Designing a nanobody against an archaeal PRC-barrel domain-containing protein

The target, a PRC-barrel protein from Archaea: MTGVTKGERVDAKGIVGKTIVGKSGKKIGTVEDLIYEVRTGELVYLAIKNATAYANTFQFEKSDEGFEEIPYSAVISIGDFVVVAEEDII

The starting nanobody: EVQLVESGGGLVQPGGSLRLSCAASGFTFSDYWMSWVRQAPGKGLEWVADISQDGSEKYYVDSVKGRFTISRDNAKKSLYLQMNSLRAEDTAVYYCARIRKGSTPFLYFRHRGQGTLVTVSS

Modelled complex:
Amino acid sequence: MTGVTKGERVDAKGIVGKTIVGKSGKKIGTVEDLIYEVRTGELVYLAIKNATAYANTFQFEKSDEGFEEIPYSAVISIGDFVVVAEEDII
Amino acid sequence: EVQLVESGGGLVQPGGSLRLSCAASGFTFSDYWMSWVRQAPGKGLEWVADISQDGSEKYYVDSVKGRFTISRDNAKKSLYLQMNSLRAEDTAVYYCARIRKGSTPFLYFRHRGQGTLVTVSS
């Protein structure tokens, strides 16, 4: 389970625009935005854009504003790519 | 397209006051709950205050109750934070944020401004 670690800075500007890939190595899409729960300050979802054909095989949760979303708990690592566990998206 | 621009930050001594402003554009301001959140150096986002669409409901984190007042002017599409009795722990970048519609108060990172720095130091 990933999340914001005390003492570790999550650079939101550095995450938006990154390519999202699954553990499979297949592209899923691009990070469009980050979604926080206001009262806790926790990062809870990534909103995505440019969903690939592979991504279309998933049943994404959608925000009230219609963005497709990946739970942040599905994120394994963030580097040049955002790597997610596909089993945690569904 | 959603744009929020914060201003009014600065350096202030403990016990001092500041008034933050936020100019909104690119959306129907009066349709949304708005929030002030802050981020101290090396820390995560901390919620400070929320205000309802018409300003009738206001909520604050316990550490600022009695010292901070959130307000809005829908005609001017503006959000405000009056900060009194400032303390060193109030030092942070303050962000104006639009709360997305829905039962759970979520915000999008991109539906917040660039921030305004408040430094409380003797």

The site centres on a target strand that runs from acidic E32 and D33 through hydrophobic L34, I35 and Y36 to E37, followed by a loop bearing V38 and R39. Nearby lie target Y45 and the acidic D64, E65 and E69. The nanobody lays CDR3, its third binding loop, along this strand through backbone hydrogen bonds. Its D50, R98 and R100 form salt bridges with target R39, E65 and E69, respectively.

All structures and binding effects here come from computation, not measurement. Numbering is sequential along each chain rather than by an antibody scheme. Each design mutates the baseline, the best nanobody so far, and replaces it only by ranking higher.

Y108R is predicted to be neutral. In CDR3, the tyrosine rests against target D33, I35 and E65 and hydrogen-bonds to S63. Arginine gives up I35 and S63 but reaches F67 and forms a salt bridge with E65, apparently an even trade.

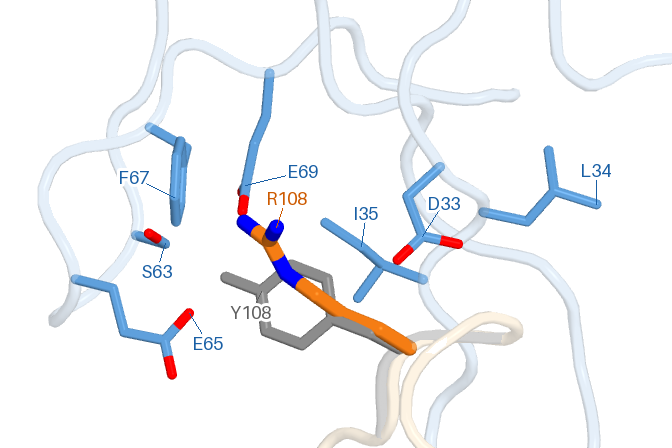
Y108R near target D33, I35, E65 and F67, with the old side chain gray, the new one orange and target residues blue. The close-ups each come from a single predicted structure, whose polar contacts are dashed; some don't hold up in repeat predictions, and the text doesn't count them.

G102D with F106Y leaves predicted binding about the same. Neither residue at 102 holds a steady contact, and tyrosine at 106 covers the same target surface as phenylalanine, I35 to E37 plus V44 and Y45. Nanobody R98 and Y108 lose their polar links to target E65 and S63 without evident net cost.

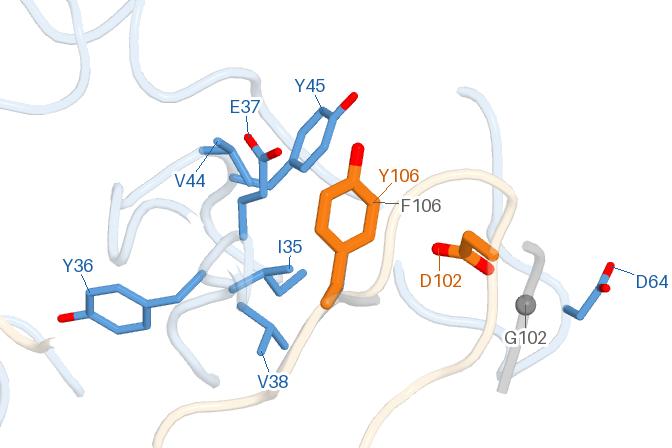
G102D and F106Y with target I35, E37, V44 and Y45.

R100W with L107P ranks lower. The model cannot place this design reliably, so only the old contacts offer clues. Tryptophan cannot keep the salt bridge to target E69, and proline lacks the amide hydrogen used in backbone pairing, here with target Y36. Either loss could be responsible.

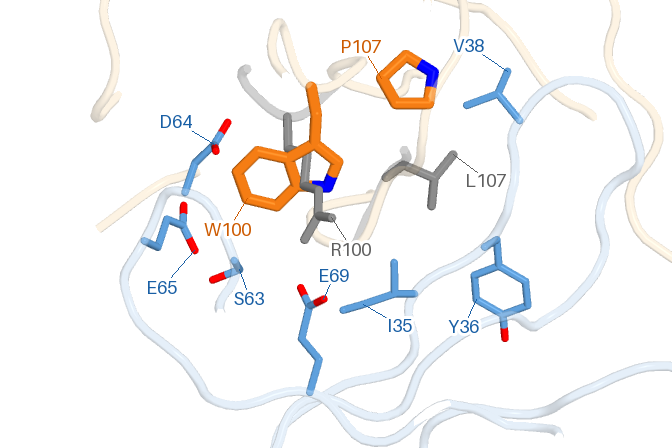
R100W and L107P with target Y36, V38 and E69.

F106L ranks about level with the baseline, which is still the starting nanobody. Leucine keeps target I35, E37 and Y45 while letting go of Y36 and V44, which suggests that this patch does not need an aromatic ring.

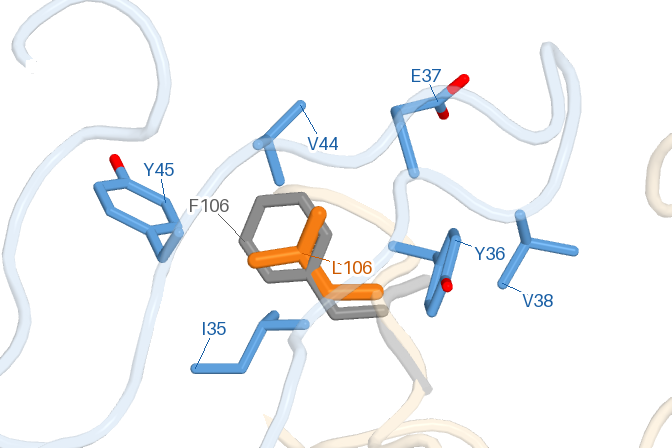
F106L beside target I35, E37 and Y45.

F109L is predicted to stabilize the complex and becomes the baseline. Leucine loses target K13 but retains A12, L34 and Y36, along with the backbone hydrogen bonds to D33 and L34. Next door, nanobody R110 exchanges a hydrogen bond to the target E32 backbone for a salt bridge with D33. The smaller side chain may let this stretch settle more comfortably against the strand.

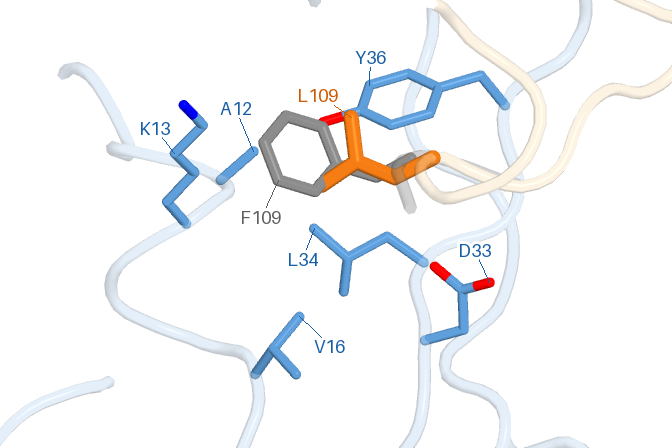
F109L among target A12, K13, L34 and Y36.

Y108R, now made alongside L109, is predicted to be strongly deleterious. The tyrosine's contacts with target D33, I35, S63 and E65 give way to an uncertain binding arrangement. The same mutation was neutral earlier, so its effect depends on its neighbour, though the contacts do not show why.

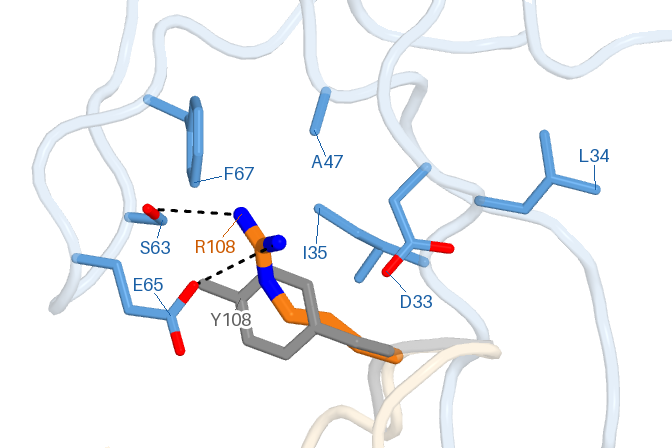
Y108R with target D33, I35, S63 and E65.

With G102R, predicted binding is much weaker. The glycine has no steady target contact to lose, and the mutant has no dependable placement. An effect on the shape of CDR3 is possible, but glycine is not indispensable, since an earlier design tolerates aspartate.

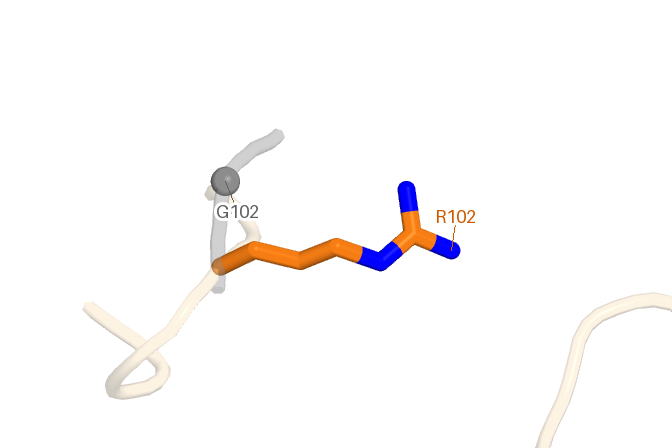
G102R, with no target residue near enough to draw.

Y59Q with Y108I is predicted to destabilize the complex, whose geometry becomes uncertain. Y59, in CDR2, only grazes target R39, whereas Y108 lies broadly against the target and makes a hydrogen bond to S63 that isoleucine's side chain cannot. Position 108 is the likelier cause, but the two are not separated.

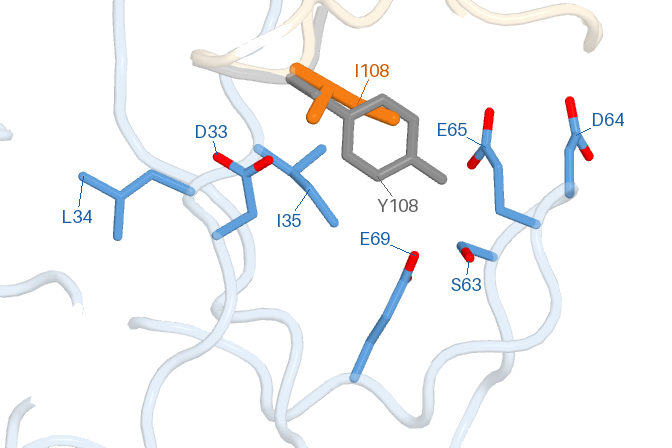
Y108I near target D33, I35, S63 and E65.

H111R ranks lower. This CDR3 histidine hydrogen-bonds to target E65, while arginine forms salt bridges with E32, D33 and E65. Meanwhile, nanobody R110 loses its bridge to target D33, Y108 its bond to S63, and T104 its contact with E37. The added charge may compete with its neighbours for partners.

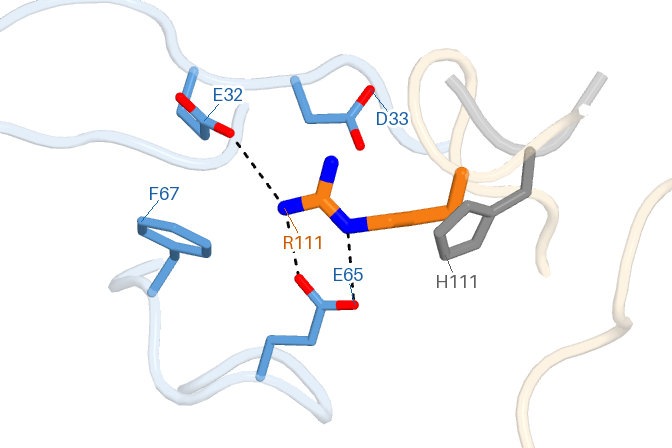
H111R with target E32, D33 and E65.

The P105N design is predicted to bind more weakly. Proline sits against target V38 and shares a backbone hydrogen bond with it, while the asparagine variant cannot be positioned with confidence. The ring probably supplies both a nonpolar surface and a restraint on the loop.

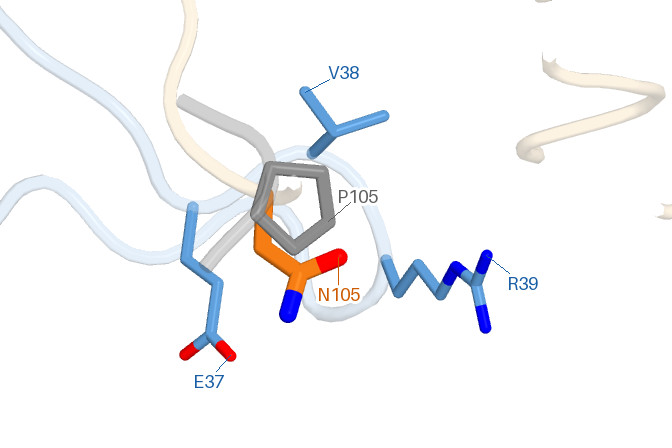
P105N beside target E37, V38 and R39.

K101N is predicted to be neutral and is not kept. Lysine only brushes target D64, and asparagine has no lasting partner, so this charge seems to matter little. New contacts from nanobody I99 to target V38 and from Y108 to E69 bring no clear gain.

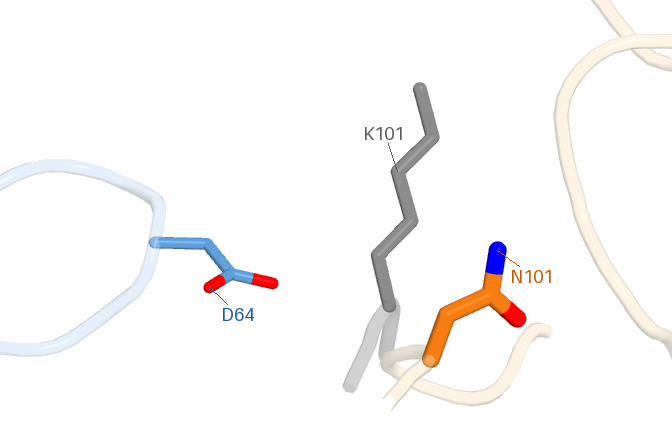
K101N near target D64.

L109I ranks far lower. Leucine fits against target A12, L34 and Y36, but its isomer yields no trustworthy complex. Isoleucine branches right beside the backbone, unlike leucine or phenylalanine, and may disturb the pairing with target D33 and L34.

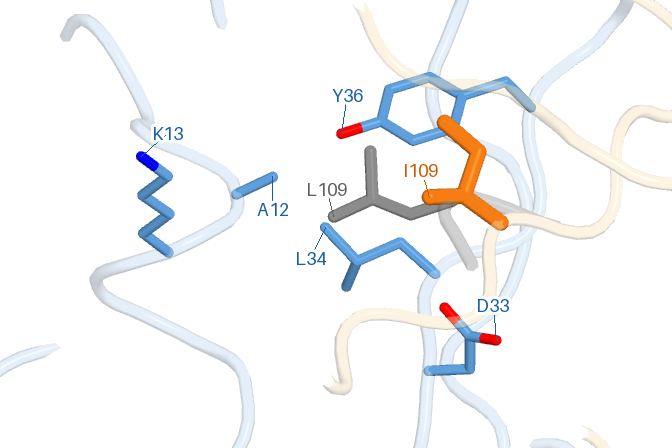
L109I among target A12, D33, L34 and Y36.

F106L with R110K is predicted to be beneficial, and both mutations join the baseline. L106 keeps target I35, E37 and Y45 but drops V44. K110 keeps the salt bridge to target E32 and the backbone bond to D33, without arginine's bridge to D33. Nanobody H111 gains packing against target E65, while L109 leaves A12. The earlier neutrality of F106L hints at a role for lysine, but neither mutation is isolated on this baseline, and the contacts do not readily explain the gain.

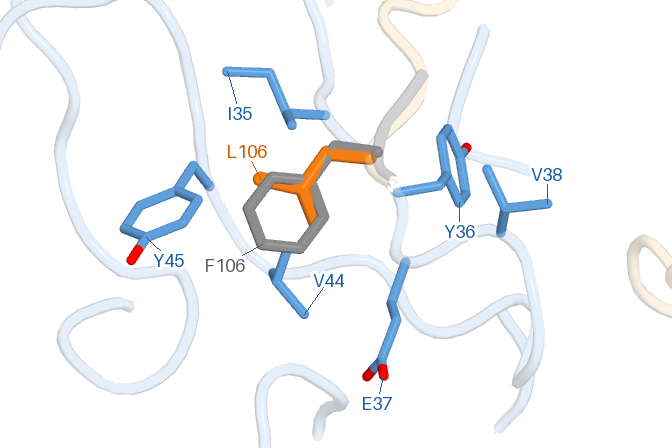
F106L with target I35, E37, V44 and Y45.

With L107F, the nanobody is predicted to bind more tightly, giving a new baseline. In the preceding one, L107 offers only its backbone hydrogen bond to target Y36. Phenylalanine preserves it and lies against Y36 and V38, plausibly burying more hydrophobic surface. Nanobody I99 also meets target V38, and K110 gains a hydrogen bond to the E32 backbone.

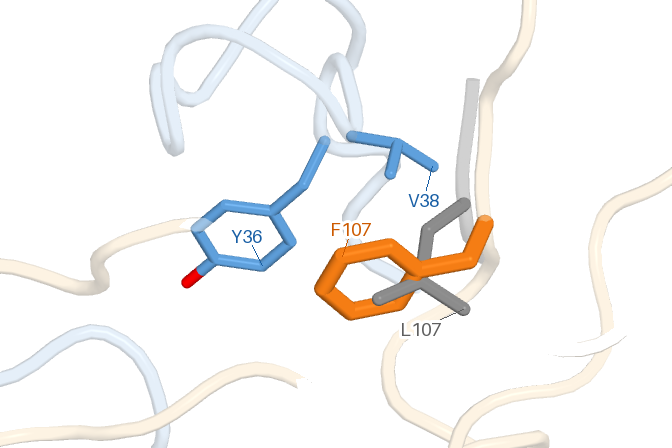
L107F beside target Y36 and V38.

R100Q with F107L ranks lower. Glutamine replaces the salt bridge to target E69 with a hydrogen bond to D64, and leucine touches target Y36 but not V38. Undoing L107F probably accounts for some of the decline, leaving the share of R100Q unknown.

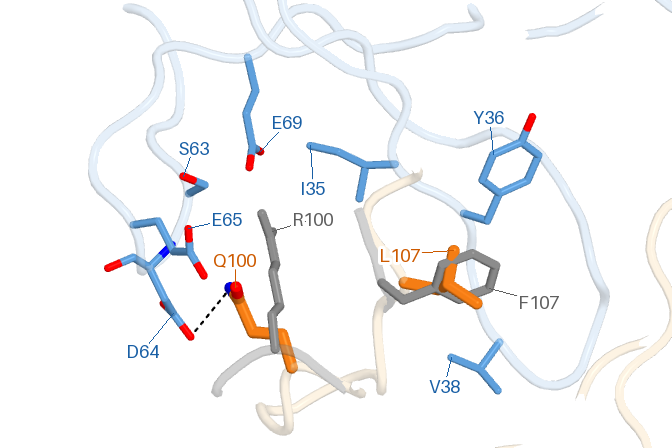
R100Q and F107L with target Y36, V38, D64 and E69.

G102R on the current baseline is predicted to be deleterious. This time arginine forms a salt bridge with target E69, where glycine makes no contact. E69 already pairs with nanobody R100, so another positive charge may add too little to offset a cost to the loop.

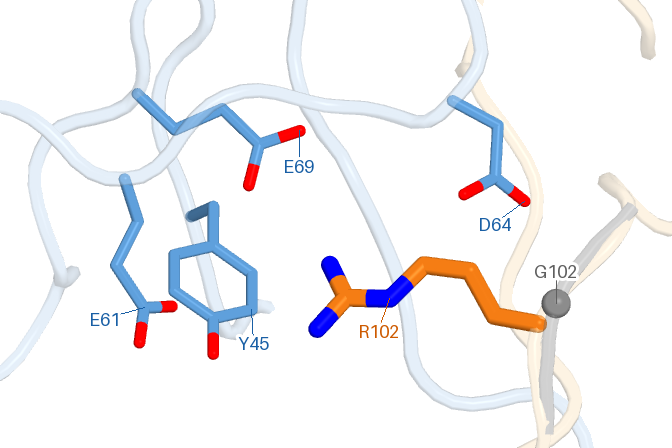
G102R near target Y45, E61, D64 and E69.

L109F with K110R is predicted to destabilize the complex greatly. Both restore starting residues, keeping the hydrogen bonds and salt bridge along target E32 to L34, and phenylalanine even adds A12. The contacts do not explain the drop, although its direction agrees with the earlier gains from designs carrying the opposite mutations.

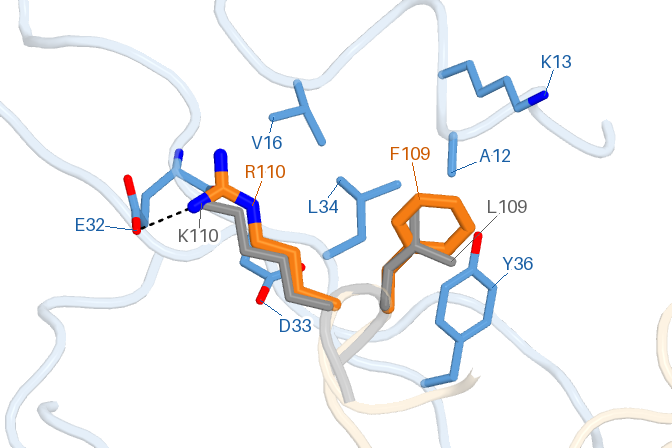
L109F and K110R with target A12, E32, D33, L34 and Y36.

The best design carries F106L, L107F, F109L and R110K. It ranks far higher than the start, and its interface is predicted with confidence.

Its sequence: EVQLVESGGGLVQPGGSLRLSCAASGFTFSDYWMSWVRQAPGKGLEWVADISQDGSEKYYVDSVKGRFTISRDNAKKSLYLQMNSLRAEDTAVYYCARIRKGSTPLFYLKHRGQGTLVTVSS

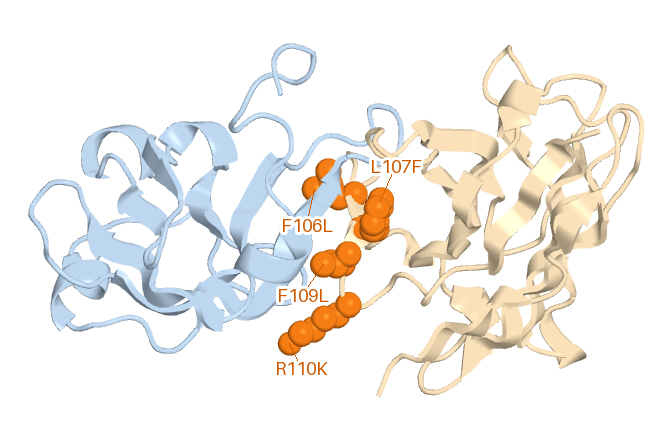
The whole final complex, with the target pale blue, the nanobody pale orange and side chains that differ from the start as orange spheres.

For this target, the predictions favor a CDR3 whose backbone at 105, 107 and 109 pairs with target V38, Y36 and L34. Along it they favor proline at 105, phenylalanine at 107, tyrosine at 108 and leucine at 109, with leucine sufficient at 106. Around this core, the best design pairs D50, R98, R100 and K110 with target R39, E65, E69 and E32, while framework L45 and W47 cover target Y36 and V38.

They disfavor isoleucine at 109, asparagine at 105 and probably proline at 107, and they make replacing Y108 look risky. Although the site is acidic, extra arginines at 102 or 111 weaken predicted binding even when they form new salt bridges.